# Changing a minibinder against a YdhG-like domain-containing protein

The target is a YdhG-like domain-containing protein: MNDDVTDYIEKAKPWQKQVCTRLRQLAHRTIPGVEEAFLYGKPHFLRDGGHAAVIHVAKDKVSFMVFDAAGVDAVPGLLRPLGNGDRKAVDIREGDEVDYDLIADVLRRTCGVH

The starting binder is: QTQEEIYEENVEEALRKYGKSPKVREKVREFNGYLAKYLSGELEDDKFDEKGFNVVIDLMQIREAYDAEERRRNQ

Structure prediction before any mutation:
Amino acid sequence: MNDDVTDYIEKAKPWQKQVCTRLRQLAHRTIPGVEEAFLYGKPHFLRDGGHAAVIHVAKDKVSFMVFDAAGVDAVPGLLRPLGNGDRKAVDIREGDEVDYDLIADVLRRTCGVH
Amino acid sequence: QTQEEIYEENVEEALRKYGKSPKVREKVREFNGYLAKYLSGELEDDKFDEKGFNVVIDLMQIREAYDAEERRRNQ
Repeated sequence: MNDDVTDYIEKAKPWQKQVCTRLRQLAHRTIPGVEEAFLYGKPHFLRDGGHAAVIHVAKDKVSFMVFDAAGVDAVPGLLRPLGNGDRKAVDIREGDEVDYDLIADVLRRTCGVH
Repeated sequence: QTQEEIYEENVEEALRKYGKSPKVREKVREFNGYLAKYLSGELEDDKFDEKGFNVVIDLMQIREAYDAEERRRNQ
């Protein structure tokens, strides 16, 4: 566990800390051999072959951005396209019922895990 | 330091860091646009952070694609 990632999460609002902790656990459960790095002021999850995901804590949301997601369809209100569709983000706001199983399925697809 | 000087420094730094290409120039121009809106008060801190971060990730991916192509050409 990266200390800078921990510090970043600990500075977030209580509801954001809960979401970020679940996303961090999900990344480690879903991506074999995943490593953490604190880059560009944000938590990155890395796997052999590059970047897998990023956590971004904003004022009123948490965004979970997934790389190599061109093969994952954008879904209005759920999976927002970035980088001309090569990345997708899930935006989570206070009070949302987060579908962590969906997020794990996206990660499995983008990281080539079955 | 004037705003134009800041914008020029951003372009020079991006070209050094991410490569001298039209794609890098276009992306740093986009970033400078967000910065101008932030400095004028049209764009909040949080929104500028989000948009700026997305540009940085785009730049990183431009450089990674260039590096990958270089490795292929060098055998």

All structures and binding effects described here come from computation, not measurement.

## Design 1: I57Y

The I57Y variant's predicted affinity rises above that of the starting binder. On binder helix 3, I57 lies against target Y40, M65, F67 and R87. The tyrosine gives up R87 but reaches target V54 and hydrogen-bonds to H44, so it plausibly helps by bringing a polar tip to a histidine beside a hydrophobic patch. Binder helix 1 also engages, with Q3 bonding to target K42 and I6 and N10 meeting target Y40, although helix 3 loses some packing elsewhere. This becomes the working design.

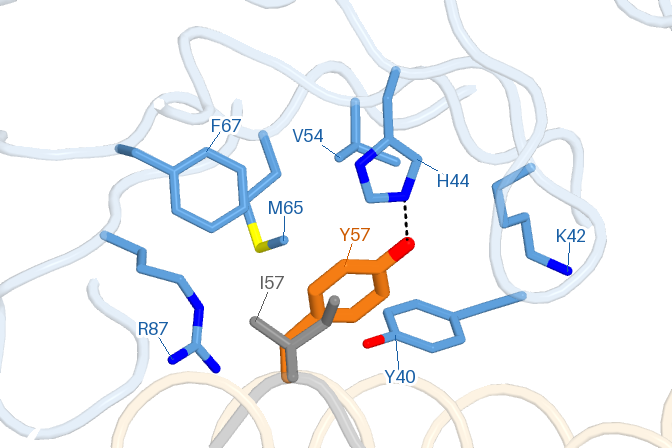
I57Y near target Y40, H44, M65 and F67, with the old side chain gray, the new one orange and target residues blue. The close-ups each come from a single predicted structure, whose polar contacts are dashed; some don't hold up in repeat predictions, and the text doesn't count them.

## Design 2: E12R/F53Y

The paired change E12R/F53Y in the binder strengthens predicted binding. Binder position 12 makes no lasting target contact with either side chain. At 53, the ring stays against target K42, V54 and M65, trades H56 for Y40, H44 and F67, and now hydrogen-bonds to H44. Binder Y57 ends up beside target H51, F67 and R87, while binder Y7 replaces Q3 as a partner for target K42. F53Y looks the likelier contributor, but it is not tested alone. Both changes enter the working design.

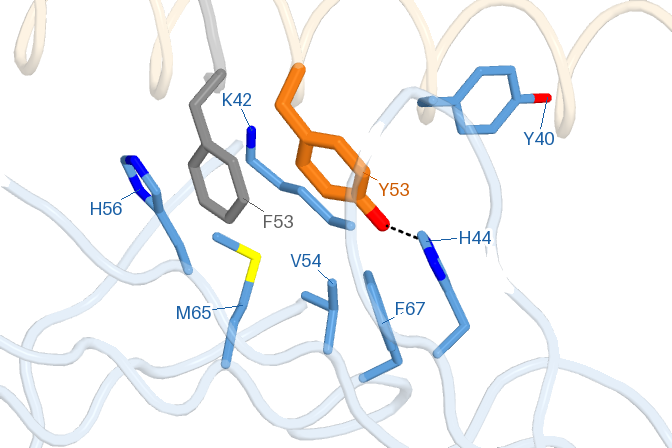
F53Y among target Y40, K42, H44, V54 and M65.

## Design 3: Q3V/D46S

The modelled interaction of the Q3V/D46S variant loses a great deal of strength against the working design. Both original side chains hydrogen-bond to the target's main chain, binder Q3 at Y40 and binder D46 at K59. Valine has no polar group to offer and only grazes target K42, while the short serine hardly reaches target A58. Either lost bond could explain the drop, and neither change is kept.

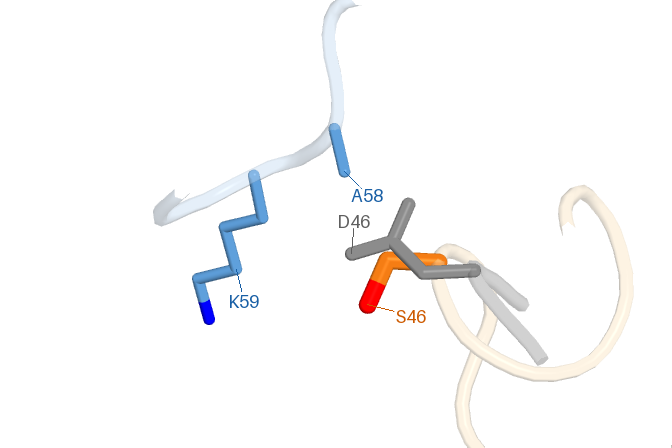
D46S beside target A58 and K59.

## Design 4: Y7Q/M60R

Y7Q/M60R appears to impair predicted binding severely. Binder Q7 cannot hold the tyrosine's hydrogen bond to target K42. Binder R60 leaves target H51, where the methionine rests, to lie against and bond with target Y40. That new bond may be too little to offset the loss at 7 or the cost of partly burying a charge. The working design stands.

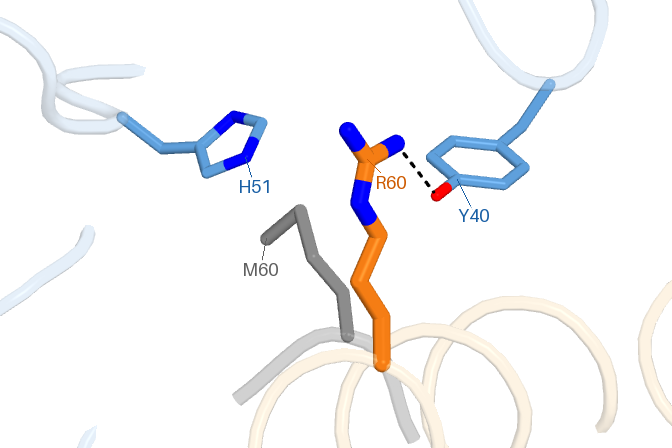
M60R with target Y40 and H51.

## Design 5: D46E/D58S

The D46E/D58S variant's expected affinity sinks far below that of the working design. The longer acid at binder position 46 exchanges the bond to the target K59 backbone for a salt bridge with target K61. Binder S58 loses the aspartate's salt bridge to target R87 and gets nothing back. That uncompensated loss is the more obvious suspect, though the pair does not separate them. Both are dropped.

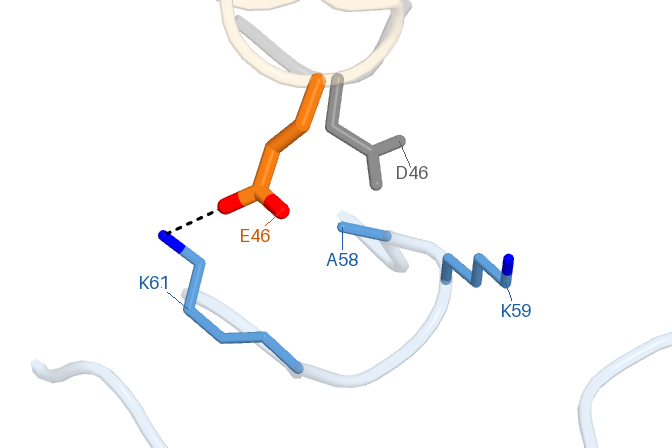
D46E near target A58, K59 and K61.

## Design 6: E50N

The single change E50N in the binder greatly weakens computed binding. Binder E50 forms a salt bridge with target R80 and leans on L82, whereas the shorter, neutral asparagine only brushes target H56. Binder Y53 and Y57 also slip off target F67 and H51, respectively. Position 50 seems to need an acid that can reach the target's basic side chains, and the glutamate stays.

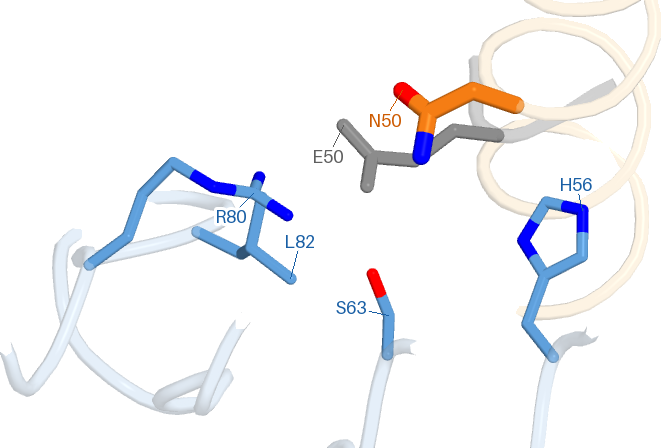
E50N with target H56, R80 and L82.

## Design 7: Q3I/G33S

The predicted interaction of the Q3I/G33S variant is much weaker than that of the working design. Binder I3 skims target Y40, G41 and K42 without replacing the glutamine's bond to the Y40 backbone. Position 33, on binder helix 2, has no stable target contact before or after, so any effect there is presumably indirect. The result echoes the earlier variant with valine at 3, but again a second change clouds the reading. Neither is retained.

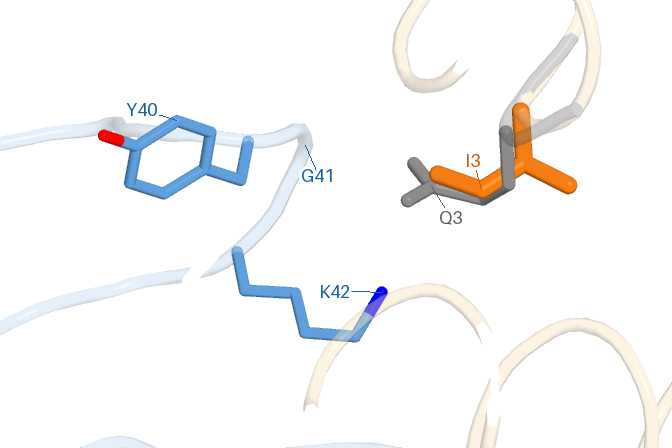
Q3I beside target Y40, G41 and K42.

## Design 8: D49H/M60N

D49H/M60N appears to impair binding in the model. Binder D49 salt-bridges target K42 and hydrogen-bonds to H56, while histidine manages only a backbone hydrogen bond with K42. Binder N60 loses the methionine's contact with target H51 and scarcely meets Y40. Binder Q3 also shifts from the target Y40 backbone to bond with K42. Lost charge pairing and lost hydrophobic bulk could both contribute, and the working design is unchanged.

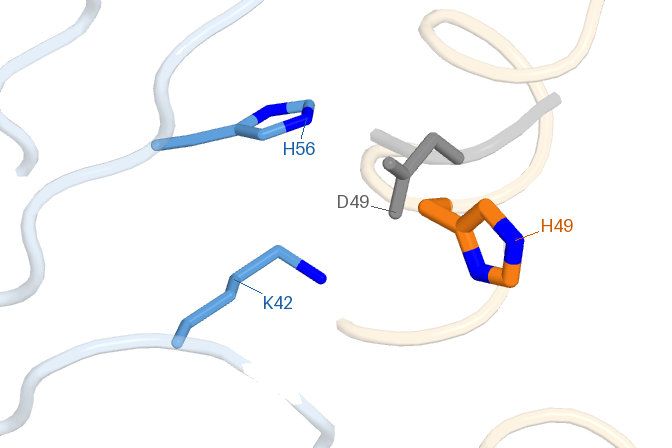
D49H with target K42 and H56.

## Design 9: N10V

The N10V variant's predicted affinity stays about level with that of the working design. Both side chains at binder position 10 rest against target Y40, which suggests that the amide is dispensable. Binder M60 moves from target H51 to Y40, and binder E50 leaves target L82, with no evident net cost. Those shifts alone are therefore poor explanations for losses in other designs. The valine is not carried forward.

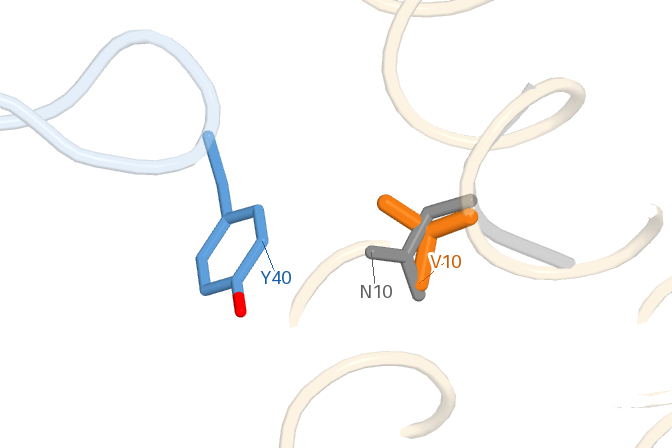
N10V beside target Y40.

## Design 10: Q3Y/N54W

The aromatic pair Q3Y/N54W in the binder weakens predicted binding. Binder Y3 has no persistent target contact, so the bond to the target Y40 backbone goes. Binder W54 spreads over target M65, F67, L82 and R87 but forfeits the asparagine's hydrogen bond to R87, and binder Y53 comes away from target F67. The added packing apparently fails to repay what is lost. The working design keeps Q3 and N54.

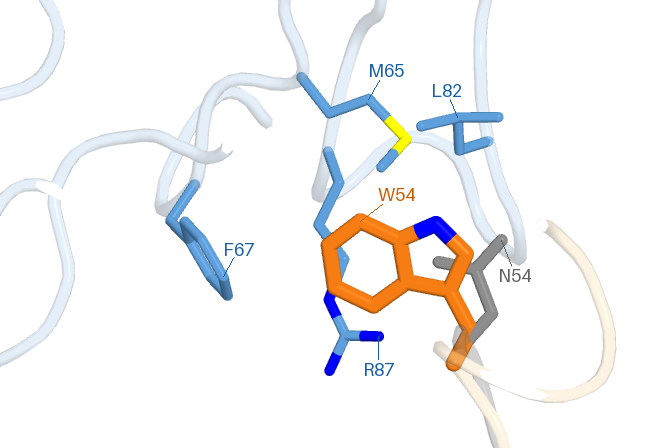
N54W among target M65, F67, L82 and R87.

## Design 11: E50L/N54D

The computed interaction of the E50L/N54D variant loses strength against the working design. Binder D54 turns a hydrogen bond with target R87 into a salt bridge, but binder L50 abandons the bridge to target R80 and makes only glancing contact with M65. The bond from binder Y7 to target K42 also disappears. This fits a need for charge at 50 that an acid one turn away cannot meet. Neither change is adopted.

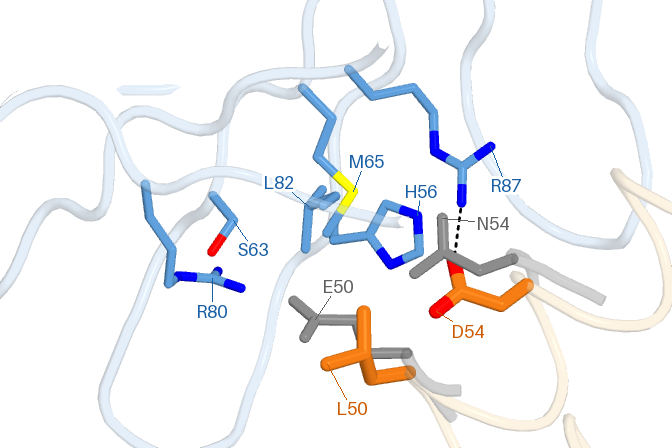
E50L/N54D with target M65, R80, L82 and R87.

## Design 12: D46E/Y57I

D46E/Y57I appears to have little net effect on predicted binding. Binder E46 still touches target A58 but loses the K59 backbone bond. Back at 57, isoleucine trades target H51 for Y40 and M65 while keeping F67 and R87, and binder E50 gains a salt bridge to target K61. The changes may each be neutral, or they may cancel. Tolerance of E46 here points tentatively to D58S as the larger problem in design 5. The working design remains as it is.

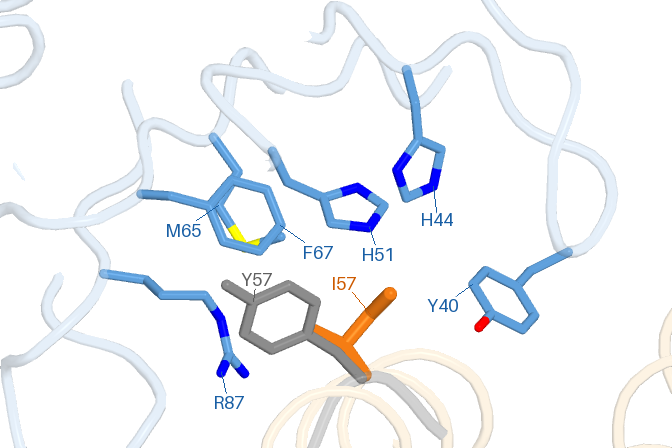
Y57I near target Y40, H51, M65, F67 and R87.

## Design 13: D49Y/N54Q

The D49Y/N54Q variant's modelled affinity falls far below that of the working design. Binder Q54 preserves the hydrogen bond to target R87 and adds contact with L82. Binder Y49, however, hardly engages target K42 and H56, the aspartate's polar partners, and binder Q3 lets go of the target Y40 backbone. The contacts implicate position 49 more than 54, and both changes are set aside.

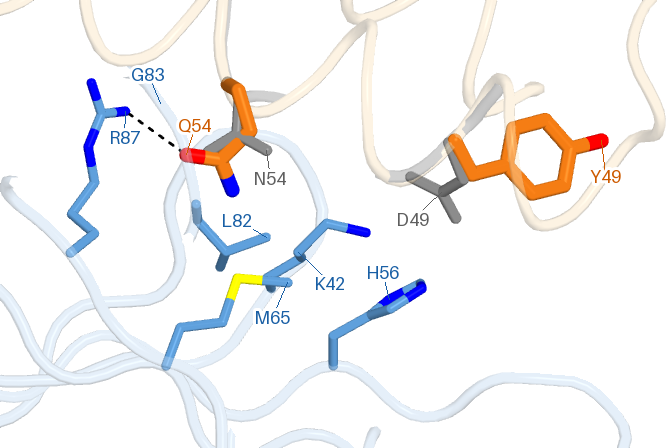
D49Y/N54Q with target K42, H56, L82 and R87.

## Design 14: D49P

The proline change D49P in the binder sharply weakens predicted binding. The model cannot place this variant reliably on the target, so there are no new contacts to interpret. Proline removes the carboxylate that serves target K42 and H56 and, lacking a backbone NH, may also distort binder helix 3. D49 stays.

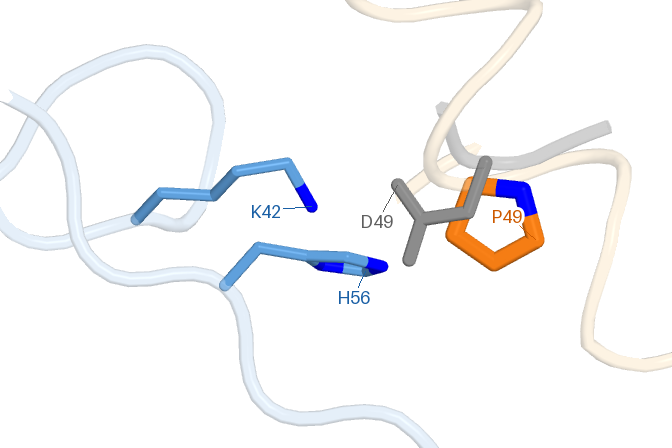
The site of D49P with target K42 and H56.

## Design 15: Q3E/N10L

The predicted interaction of the Q3E/N10L variant loses strength relative to the working design. Binder L10 maintains contact with target Y40, as valine does. Binder E3 loses the bond to the Y40 backbone and sits loosely by target G41 and K42. Glutamate has glutamine's shape but no side-chain hydrogen-bond donor, which may be what position 3 requires. Neither change is kept.

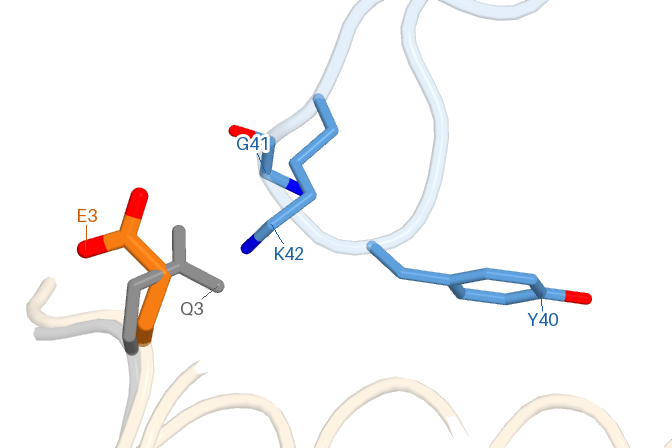
Q3E near target Y40, G41 and K42.

## Design 16: N10M/Y57I

N10M/Y57I appears to improve predicted binding. Binder M10 lies against target Y40, and binder I57 again covers target Y40, M65, F67 and R87. Binder M60 adds contact with target Y40 and F67, and binder E50 pairs with target K61. One reading is that tyrosine at 57 helps while it supplies the bond to target H44, and that isoleucine serves at least as well once binder Y53 takes that role. Methionine may also fit the Y40 ring better than asparagine, but neither change is isolated. Both join the working design.

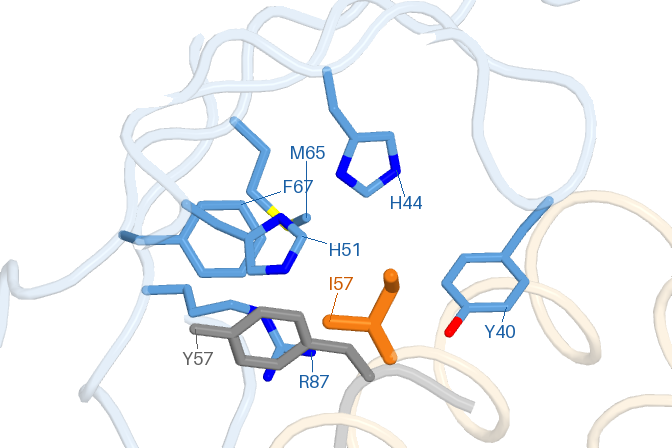
Y57I among target Y40, H44, M65, F67 and R87.

## The final design: N10M/E12R/F53Y

Design 16 is the best overall, with far stronger predicted binding than the start and a confidently modelled interface. Position 57 has returned to its starting isoleucine.

Its sequence is: QTQEEIYEEMVREALRKYGKSPKVREKVREFNGYLAKYLSGELEDDKFDEKGYNVVIDLMQIREAYDAEERRRNQ

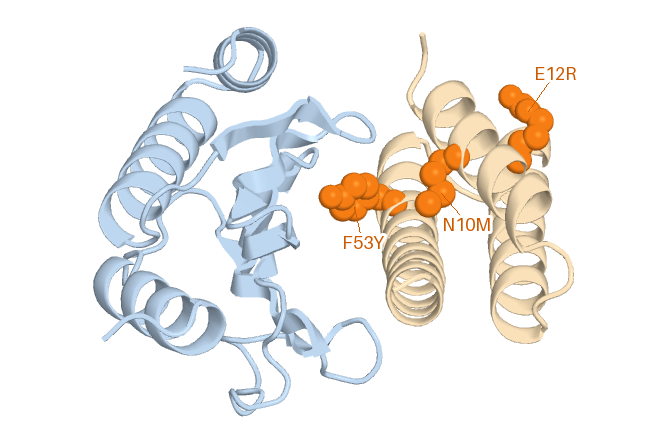
The final complex, with the target pale blue, the binder pale orange and the N10M/E12R/F53Y side chains as orange spheres.

## What this target wants from a binder

The predictions favor a hydrophobic face on binder helix 3, where Y53, V56, I57 and M60 together cover the target patch around Y40, V54, M65 and F67. They also favor a tyrosine hydroxyl within reach of target H44, supplied here from position 53.

Around that core they favor binder acids: D46 at the target K59 backbone, D49 at K42 and H56, E50 at K61 or R80, and D58 at R87, which binder N54 and Q61 also hydrogen-bond. On binder helix 1, they favor Q3 bonding to the target Y40 backbone, Y7 bonding to target K42, and a side chain such as methionine at 10 against Y40.

The predictions argue most directly against asparagine at binder position 50 and proline at 49. Paired changes also caution against other replacements of those acids, against removing the charge at 46 or 58, against replacing Q3 or Y7, and against polar residues at 60. Extra bulk does not appear to substitute for a well-placed polar bond.